The binder covered a mostly helical surface of the RNA polymerase sigma factor sigV from Oscillospiraceae, where a strip of nonpolar side chains ran between two tyrosines, bordered by charged residues and loops. The starting design, a 68-residue minibinder, lay against this strip with its third helix and the loop that followed. All structures and outcomes described here were computed, and none was confirmed by experiment.

Target sequence: MTLPEQERERFCQVLHHSRTSLYRLAFSITRNSSDAQEAVAEAVCRAYERYPQLREKEKLPRWLLKITANEARRLCQRRGRTVSLDDLPTEPAIPGRETGDDTLWQAVQTLPQDQREAVVLFYYEDLPTEEIARIVGTSPGAVRVRLSRAREKLRSILKEGDYG

Starting binder sequence: MKLSFREYYKKAYKEFGDDLTIEKFIEFLKKNYPELSPDEIVLYGIVMGLYLFAYEELGLPLSEILYE

Folding the sequences together gives this model.
């Protein structure tokens, strides 16, 4: 089955603007750059194949994030690895939105996985807690708890560092 | 049966080496694999772009998929 050219172009445009977000989320789950790249590639392939079934095309960016999170978690489970801090990135940060400061991103990487996912989806991707809950497979209340704990840890880390 | 992304990439890399671009990869697929649909060719171009973006813009190591 072949997508009309206009729809292919729309998918590619959204993907182009979403790429950093997808890698940021995948890495926050896998803590492994090779696995994050595989998760993103697989998620994009799956999203492209199912794109004709997406009823609300404006939801494509969040749908890509959801598929990416699922693929990243699936990859971790299949390989038998637990996501751990020993896989911290060798790079200072994955380039992202213009925050102007890698210090925050590095602090986020020290959080437990569930808190990393919640922070990335809430603060970097600007998603409401209800949608985050769907993406990570929990309740909105649990997401709020994860965010509260993450904020406490981040406030402590960033106060100790030169936050500016 | 169709080849994997990695197998198509390796064949294109054999022809173009370090001069390989996404556009050349797409043209290579159109020319050499007429059994591939336009969607499949676009998807393989997208996948190549994702790996290159991760390397060039995010500074992540190249995937074993590209070099194995």
């Amino acid at each position: 089955m072949t997508l009309p050219e206009q729809e292919r172009e729309r998918f590619c445009q959204v993907l182009h603007h979403s790429r950093t977000s997808l890698y940021r989320l995948a890495f926050s789950i896998t803590r492994n750059s090779s696995d994050a790249q595989e998760a993103v590639a697989e998620a994009v392939c799956r999203a492209y194949e199912r794109y004709p079934q997406l009823r609300e095309k404006e939801k494509l960016p969040r749908w890509l994030l959801k598929i990416t999170a699922n693929e990243a978690r699936r990859l971790c489970q299949r390989r038998g690895r637990t996501v751990s801090l020993d896989d911290l990135p060798t790079e200072p940060a994955i380039p992202g939105r213009e925050t102007g400061d890698d210090t925050l991103w590095q602090a986020v990487q020290t959080l437990p996985q569930d808190q990393r996912e919640a922070v990335v989806l809430f603060y970097y991707e600007d998603l409401p807690t209800e949608e985050i809950a769907r993406i990570v497979g929990t309740s909105p209340g649990a997401v709020r708890v994860r965010l509260s704990r993450a904020r406490e840890k981040l406030r402590s880390i960033l106060k100790e560092g030169d936050y500016g | 049966m169709k080849l994997s992304f990695r197998e198509y990439y390796k064949k294109a890399y054999k022809e173009f080496g370090d001069d390989l671009t996404i556009e050349k990869f797409i043209e290579f697929l159109k020319k050499n694999y007429p059994e591939l649909s336009p969607d499949e060719i676009v998807l393989y171009g997208i996948v190549m772009g994702l790996y290159l973006f991760a390397y060039e813009e995010l500074g992540l190591p190249l995937s074993e998929i590209l070099y194995e």

At one end of the interface, binder Asp39 met target Arg8 and Tyr48. In the middle, binder Leu43, Ile46 and Leu50 covered the nonpolar strip, and at the other end binder Phe53, Ala54, Leu58 and Leu60 gathered around target Tyr23 and Gln37. Each variant was made from the best design so far, called the template, and compared with it.

The first variant combined D39E with E64G and ranked better. In the third helix, Glu39 kept the aspartate's salt bridge to target Arg8 and hydrogen bond to target Tyr48, although it lost contact with target Leu3. In the loop, Gly64 grazed target Ser34, whereas the glutamate had had no lasting partner. These contacts did not show which replacement helped, and both were carried forward.

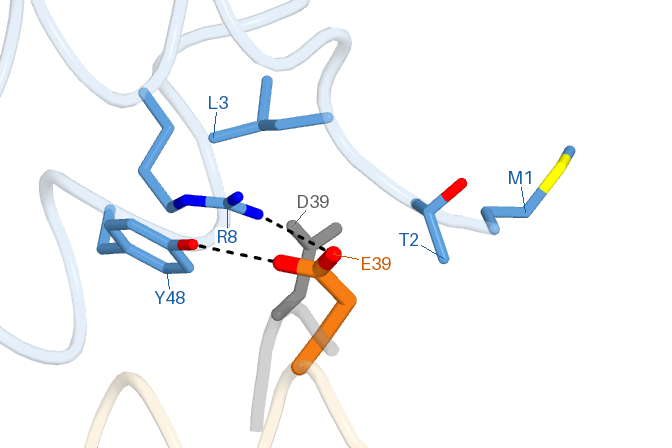
D39E is shown near target Thr2, Leu3, Arg8 and Tyr48, with the old side chain gray, the new one orange and the target's residues blue. Only one of the repeated predictions is pictured each time, with dashes for its possible hydrogen bonds; only those that persist from model to model count as bonds in the text.

L43Y with G64A ranked far worse, and the binder could no longer be placed reliably on the target. Binder Leu43 had rested against target Cys45 and Tyr48, where a tyrosine may have been too bulky, although the loss of the flexible loop glycine could also have contributed.

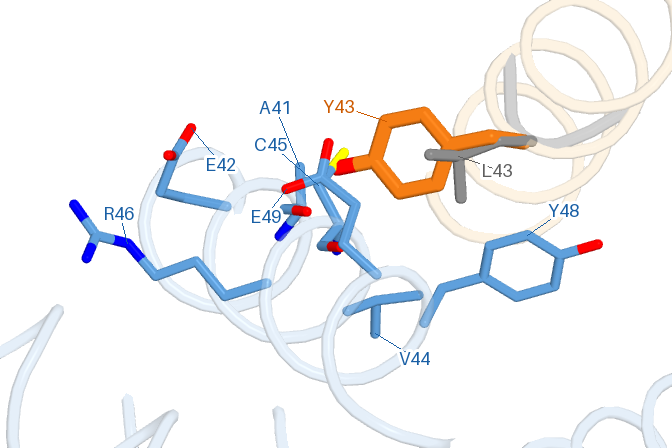
L43Y is overlaid on the template's pose, near target Val44, Cys45 and Tyr48.

L50I was predicted to diminish binding greatly. Binder Leu50 had nestled among target Leu15, Arg19 and Val44 while its backbone hydrogen-bonded to target Tyr23, but the variant had no well-defined bound position. Isoleucine has the same volume as leucine but branches at the beta carbon, next to the backbone, which suggested that this site was sensitive to shape.

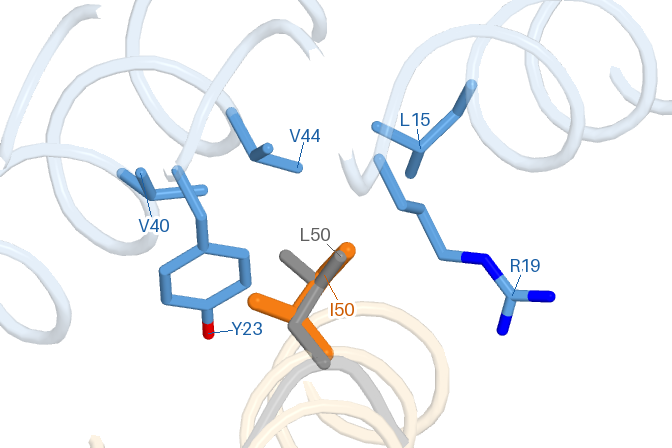
L50I is shown among target Leu15, Arg19, Tyr23, Val40 and Val44.

The pair F53H and A54S was predicted to be severely damaging and left the arrangement of the complex uncertain. Binder Phe53 had lain against target Arg19 and Tyr23, and binder Ala54 against target Tyr23 and Gln37. Both replacements made this face of the helix more polar and probably a poorer cover for the tyrosine ring, but their effects could not be separated.

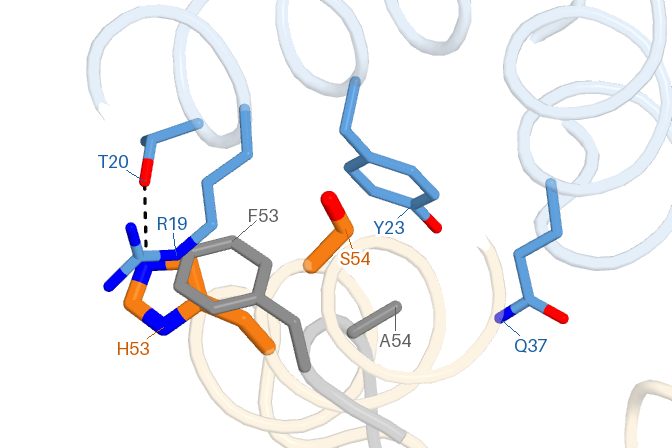
F53H and A54S appear beside target Arg19, Thr20, Tyr23 and Gln37.

P61K, in the binder's loop, ranked far worse and gave no dependable model of the complex. Binder Pro61 had formed a backbone hydrogen bond with target Gln37. Since that bond did not involve the side chain, the proline may have mattered by restricting the shape of the loop.

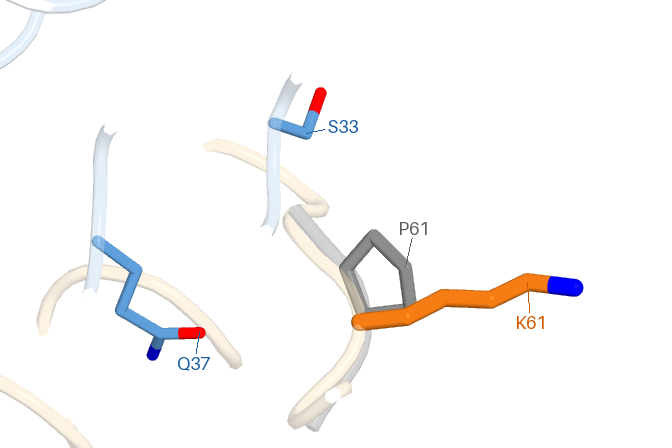
P61K is drawn with target Ser33 and Gln37.

A variant carrying L50V and P61S also ranked far worse. Both positions kept their backbone hydrogen bonds, but the shorter Val50 touched target Leu15 and Tyr23 without reaching Arg19 or Val44, and binder Phe53 lost contact with target Tyr23. Looser central packing was a plausible cause, though the serine may have shared in the effect.

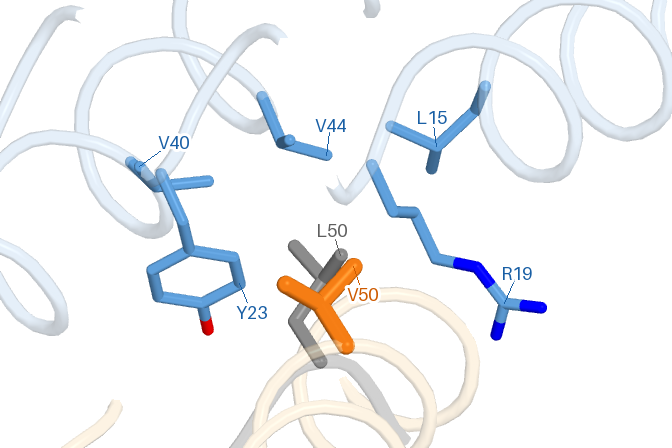
L50V is shown with target Leu15, Arg19, Tyr23, Val40 and Val44.

Together, E39K and E68K were predicted to diminish binding sharply, and no clear binding mode remained. Binder Glu39 had paired with target Arg8, whereas binder Glu68 had made no persistent contact. Repulsion between Lys39 and that arginine was the simplest explanation, but neither charge reversal was tested alone.

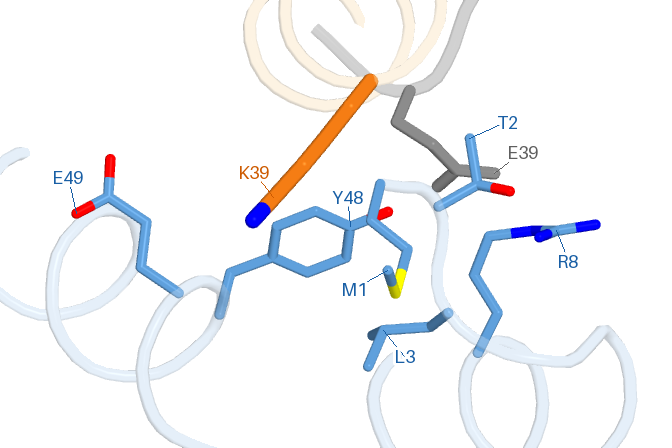
E39K appears near target Thr2, Arg8, Tyr48 and Glu49.

P61A was predicted to be highly damaging. As with lysine, the binder's placement became uncertain, and with it the backbone hydrogen bond to target Gln37. That a small neutral residue also fared badly pointed to the loss of proline's rigidity more than to added bulk or charge.

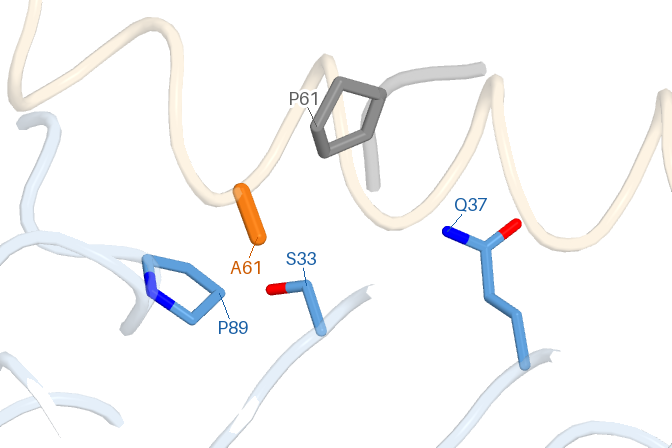
P61A is overlaid on the template's pose, with target Ser33, Gln37 and Pro89.

L58Y was predicted to boost binding greatly. At the end of the third helix, Leu58 had touched only target Tyr23 in the template, while Tyr58 kept that contact and extended to Ile94 and Pro95 in a target loop. The broad ring probably helped by bridging these nonpolar surfaces. Elsewhere, binder Glu39 gained a hydrogen bond to the backbone of target Leu3, binder Leu60 reached target Ser33, and binder Pro61 lost its bond to target Gln37. This variant became the template.

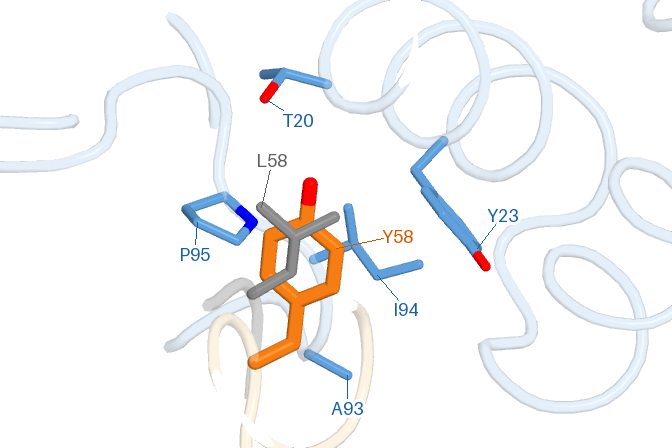
L58Y is shown with target Tyr23, Ala93, Ile94 and Pro95.

Combining L50I with L60I gave a variant that ranked far worse. Binder Ile50 still met target Leu15 and Arg19, but lacked the contacts with target Val40, Val44 and Tyr23 that leucine made in the new template. Binder Ile60 exchanged target Ile94 for Tyr23, and binder Tyr58 parted from the target loop. Moving the branch points thus seemed to disturb both patches.

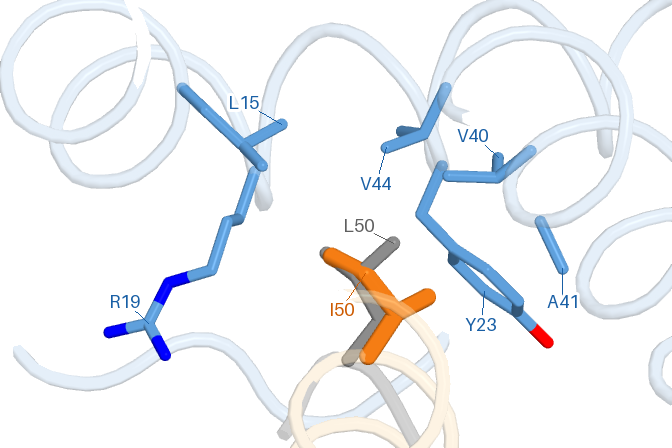
L50I is drawn beside target Leu15, Arg19, Val40 and Val44.

I46M with F53Y ranked worse, even though both side chains gained partners. Binder Met46 added target Phe11 and Leu15 to the existing contacts with Cys12 and Tyr48, and binder Tyr53 added a hydrogen bond to target Thr20. These gains may have been outweighed elsewhere, since binder Glu39 lost its hydrogen bond to target Tyr48 and binder Leu60 withdrew from target Gln37 and Ile94.

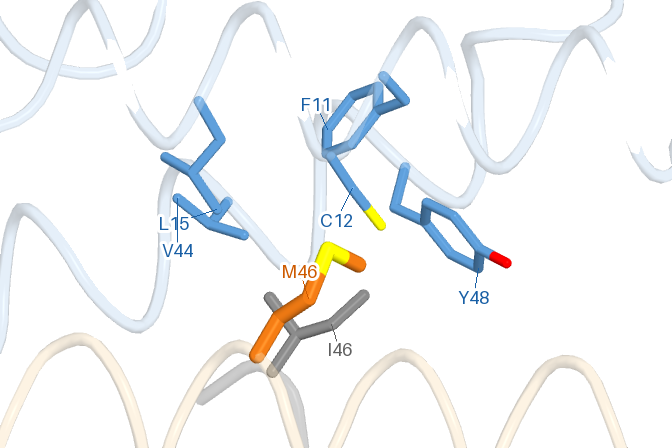
I46M appears among target Phe11, Cys12, Leu15 and Tyr48.

L50I alone, now in the template containing Tyr58, again ranked far worse. The leucine's fit against target Leu15, Arg19, Val40 and Val44 gave way to a poorly defined complex. The improved end of the helix apparently could not compensate for a mismatch at its center.

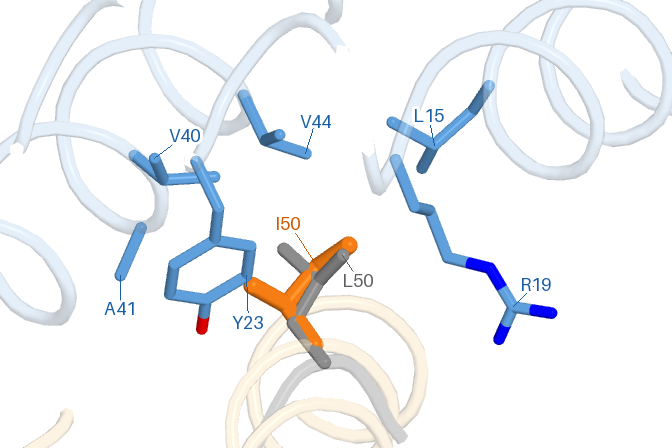
L50I is shown with target Leu15, Arg19, Tyr23, Val40, Ala41 and Val44.

The loop replacement I65Y was predicted to be tolerated, ranking about level with the template. Binder Ile65 had had no regular partner, whereas the tyrosine leaned on target Gln37 and hydrogen-bonded to it. Binder Ala54 and Leu60 lost their contacts with the same glutamine, so the gain may have amounted to a trade. The replacement was not kept.

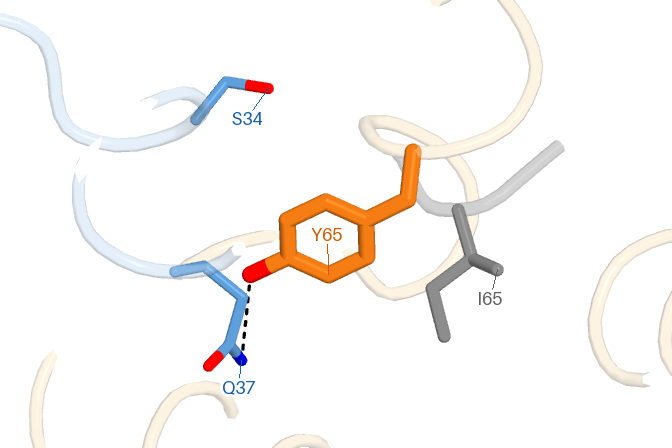
I65Y is drawn near target Ser34 and Gln37.

V42D with F53Y was predicted to be strongly damaging. Binder Asp42 added a salt bridge to the valine's contact with target Arg8, and binder Tyr53 again bonded to target Thr20, but binder Glu39 lost its hydrogen bonds to target Leu3 and Tyr48. A second carboxylate near the arginine may have displaced the glutamate. However, the bond to target Tyr48 vanished in both variants containing F53Y, so the aspartate could not be singled out.

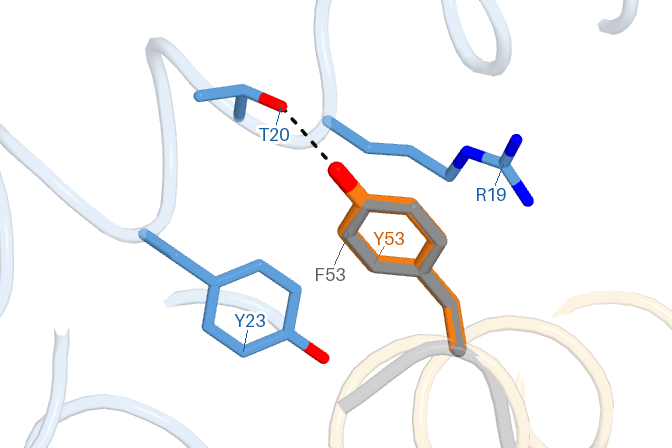
F53Y appears beside target Arg19, Thr20 and Tyr23.

A54L ranked far worse, with no trustworthy placement of the binder. The methyl group of binder Ala54 had sat against target Tyr23 and Gln37, probably in a space too tight for leucine.

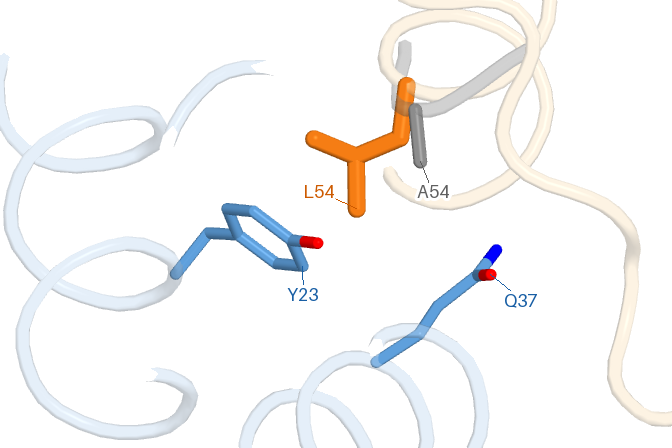
A54L is shown with target Tyr23 and Gln37.

L50Y and L60V together were predicted to diminish binding severely, and the binder found no settled position. A tyrosine may have overfilled the site around target Leu15, Val40 and Val44, while a valine may have fallen short of target Ser33, Gln37 and Ile94, which binder Leu60 had covered.

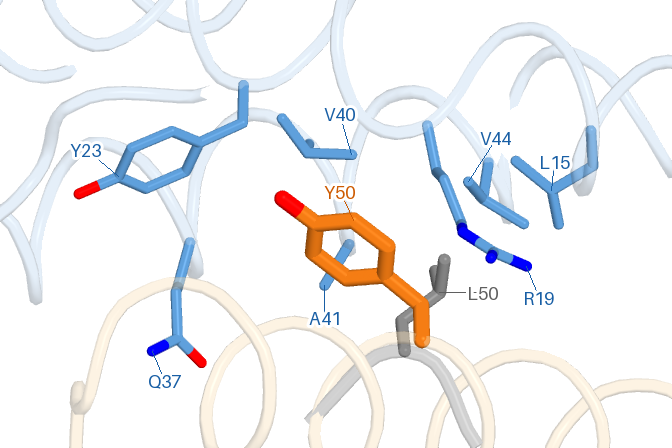
L50Y is drawn among target Leu15, Arg19, Tyr23, Val40 and Val44.

Y51F ranked about the same as the template and was not adopted. Without the hydroxyl, binder Phe51 stayed on target Ala41 but left target Gln37, while contacts elsewhere were both gained and lost. The hydroxyl therefore seemed to contribute little.

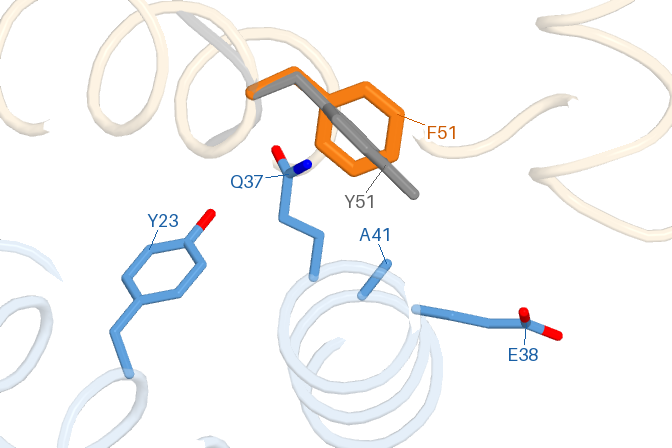
Y51F appears near target Tyr23, Gln37, Glu38 and Ala41.

L50V on its own was predicted to be very damaging. Binder Val50 kept the backbone hydrogen bond to target Tyr23 and touched that residue and target Val40, but lost target Leu15, Arg19 and Val44. Valine was thus harmful even without P61S, presumably because it was too short to fill the site.

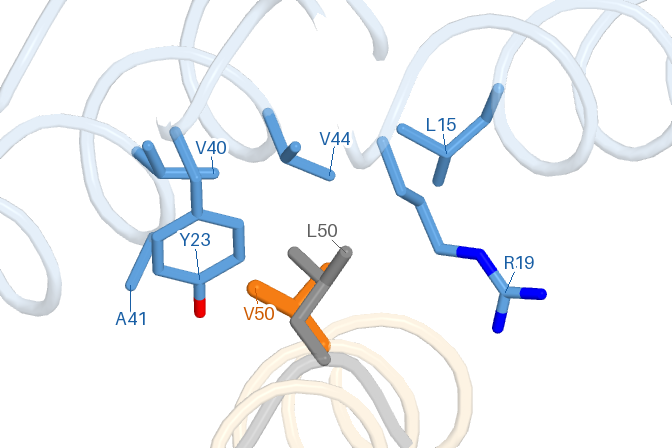
L50V is shown beside target Leu15, Arg19, Tyr23, Val40 and Val44.

Y51Q was predicted to be advantageous and was retained. Binder Tyr51 had pressed against target Gln37 and Ala41, whereas the glutamine only brushed these residues and target Tyr23. The binder's first helix now joined the interface, with Phe5 on target Ala41 and Arg6 on target Glu38, although this put Arg6 near the like charge of target Arg79. Removing the ring, which phenylalanine had preserved, may have made room for that helix.

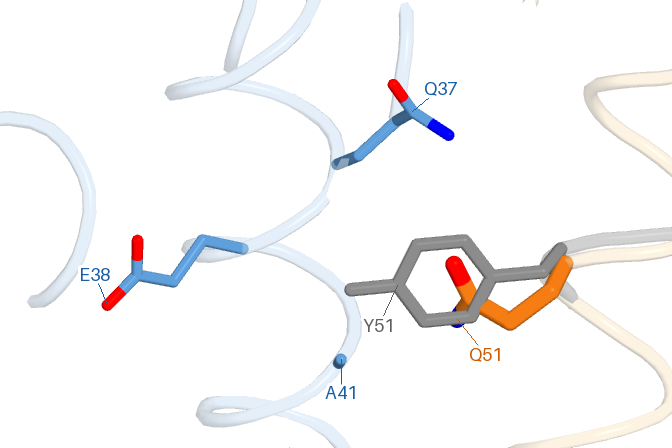
Y51Q is drawn with target Gln37, Glu38 and Ala41.

This variant was the best design overall. It carried D39E, Y51Q, L58Y and E64G, ranked far better than the starting design, and had a confidently predicted interface.

Final binder sequence: MKLSFREYYKKAYKEFGDDLTIEKFIEFLKKNYPELSPEEIVLYGIVMGLQLFAYEEYGLPLSGILYE

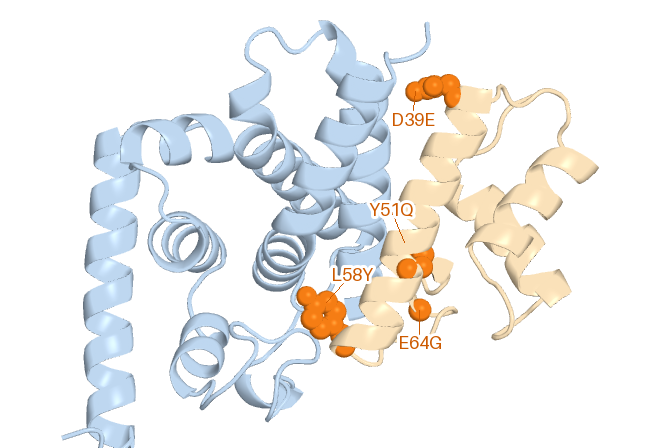
The final complex is shown with the target pale blue, the binder pale orange and the side chains that differ from the start as orange spheres.

Against this target, the predictions favored a closely fitted nonpolar helix face centered on binder Leu50, which covered target Leu15, Arg19 and Val44, with binder Leu43 and Ile46 continuing the strip toward target Tyr48. Around target Tyr23, they favored a binder with phenylalanine at 53, a small alanine at 54 and a tyrosine at 58 that could reach target Ile94 and Pro95. At the edges, the preferred binder had an acidic residue at 39 facing target Arg8, glutamine in place of a ring at 51, and Leu60 and Pro61 in the loop. The evidence for binder positions 39, 43, 46, 53 and 60 came only from paired replacements and was less certain.

The predictions most clearly disfavored beta-branched residues at binder position 50, added bulk at 54 and loss of the proline at 61. More tentatively, they argued against tyrosine at 43 or 50 and a positive charge at 39, and against adding a hydrogen bond or salt bridge at the expense of contacts already in place.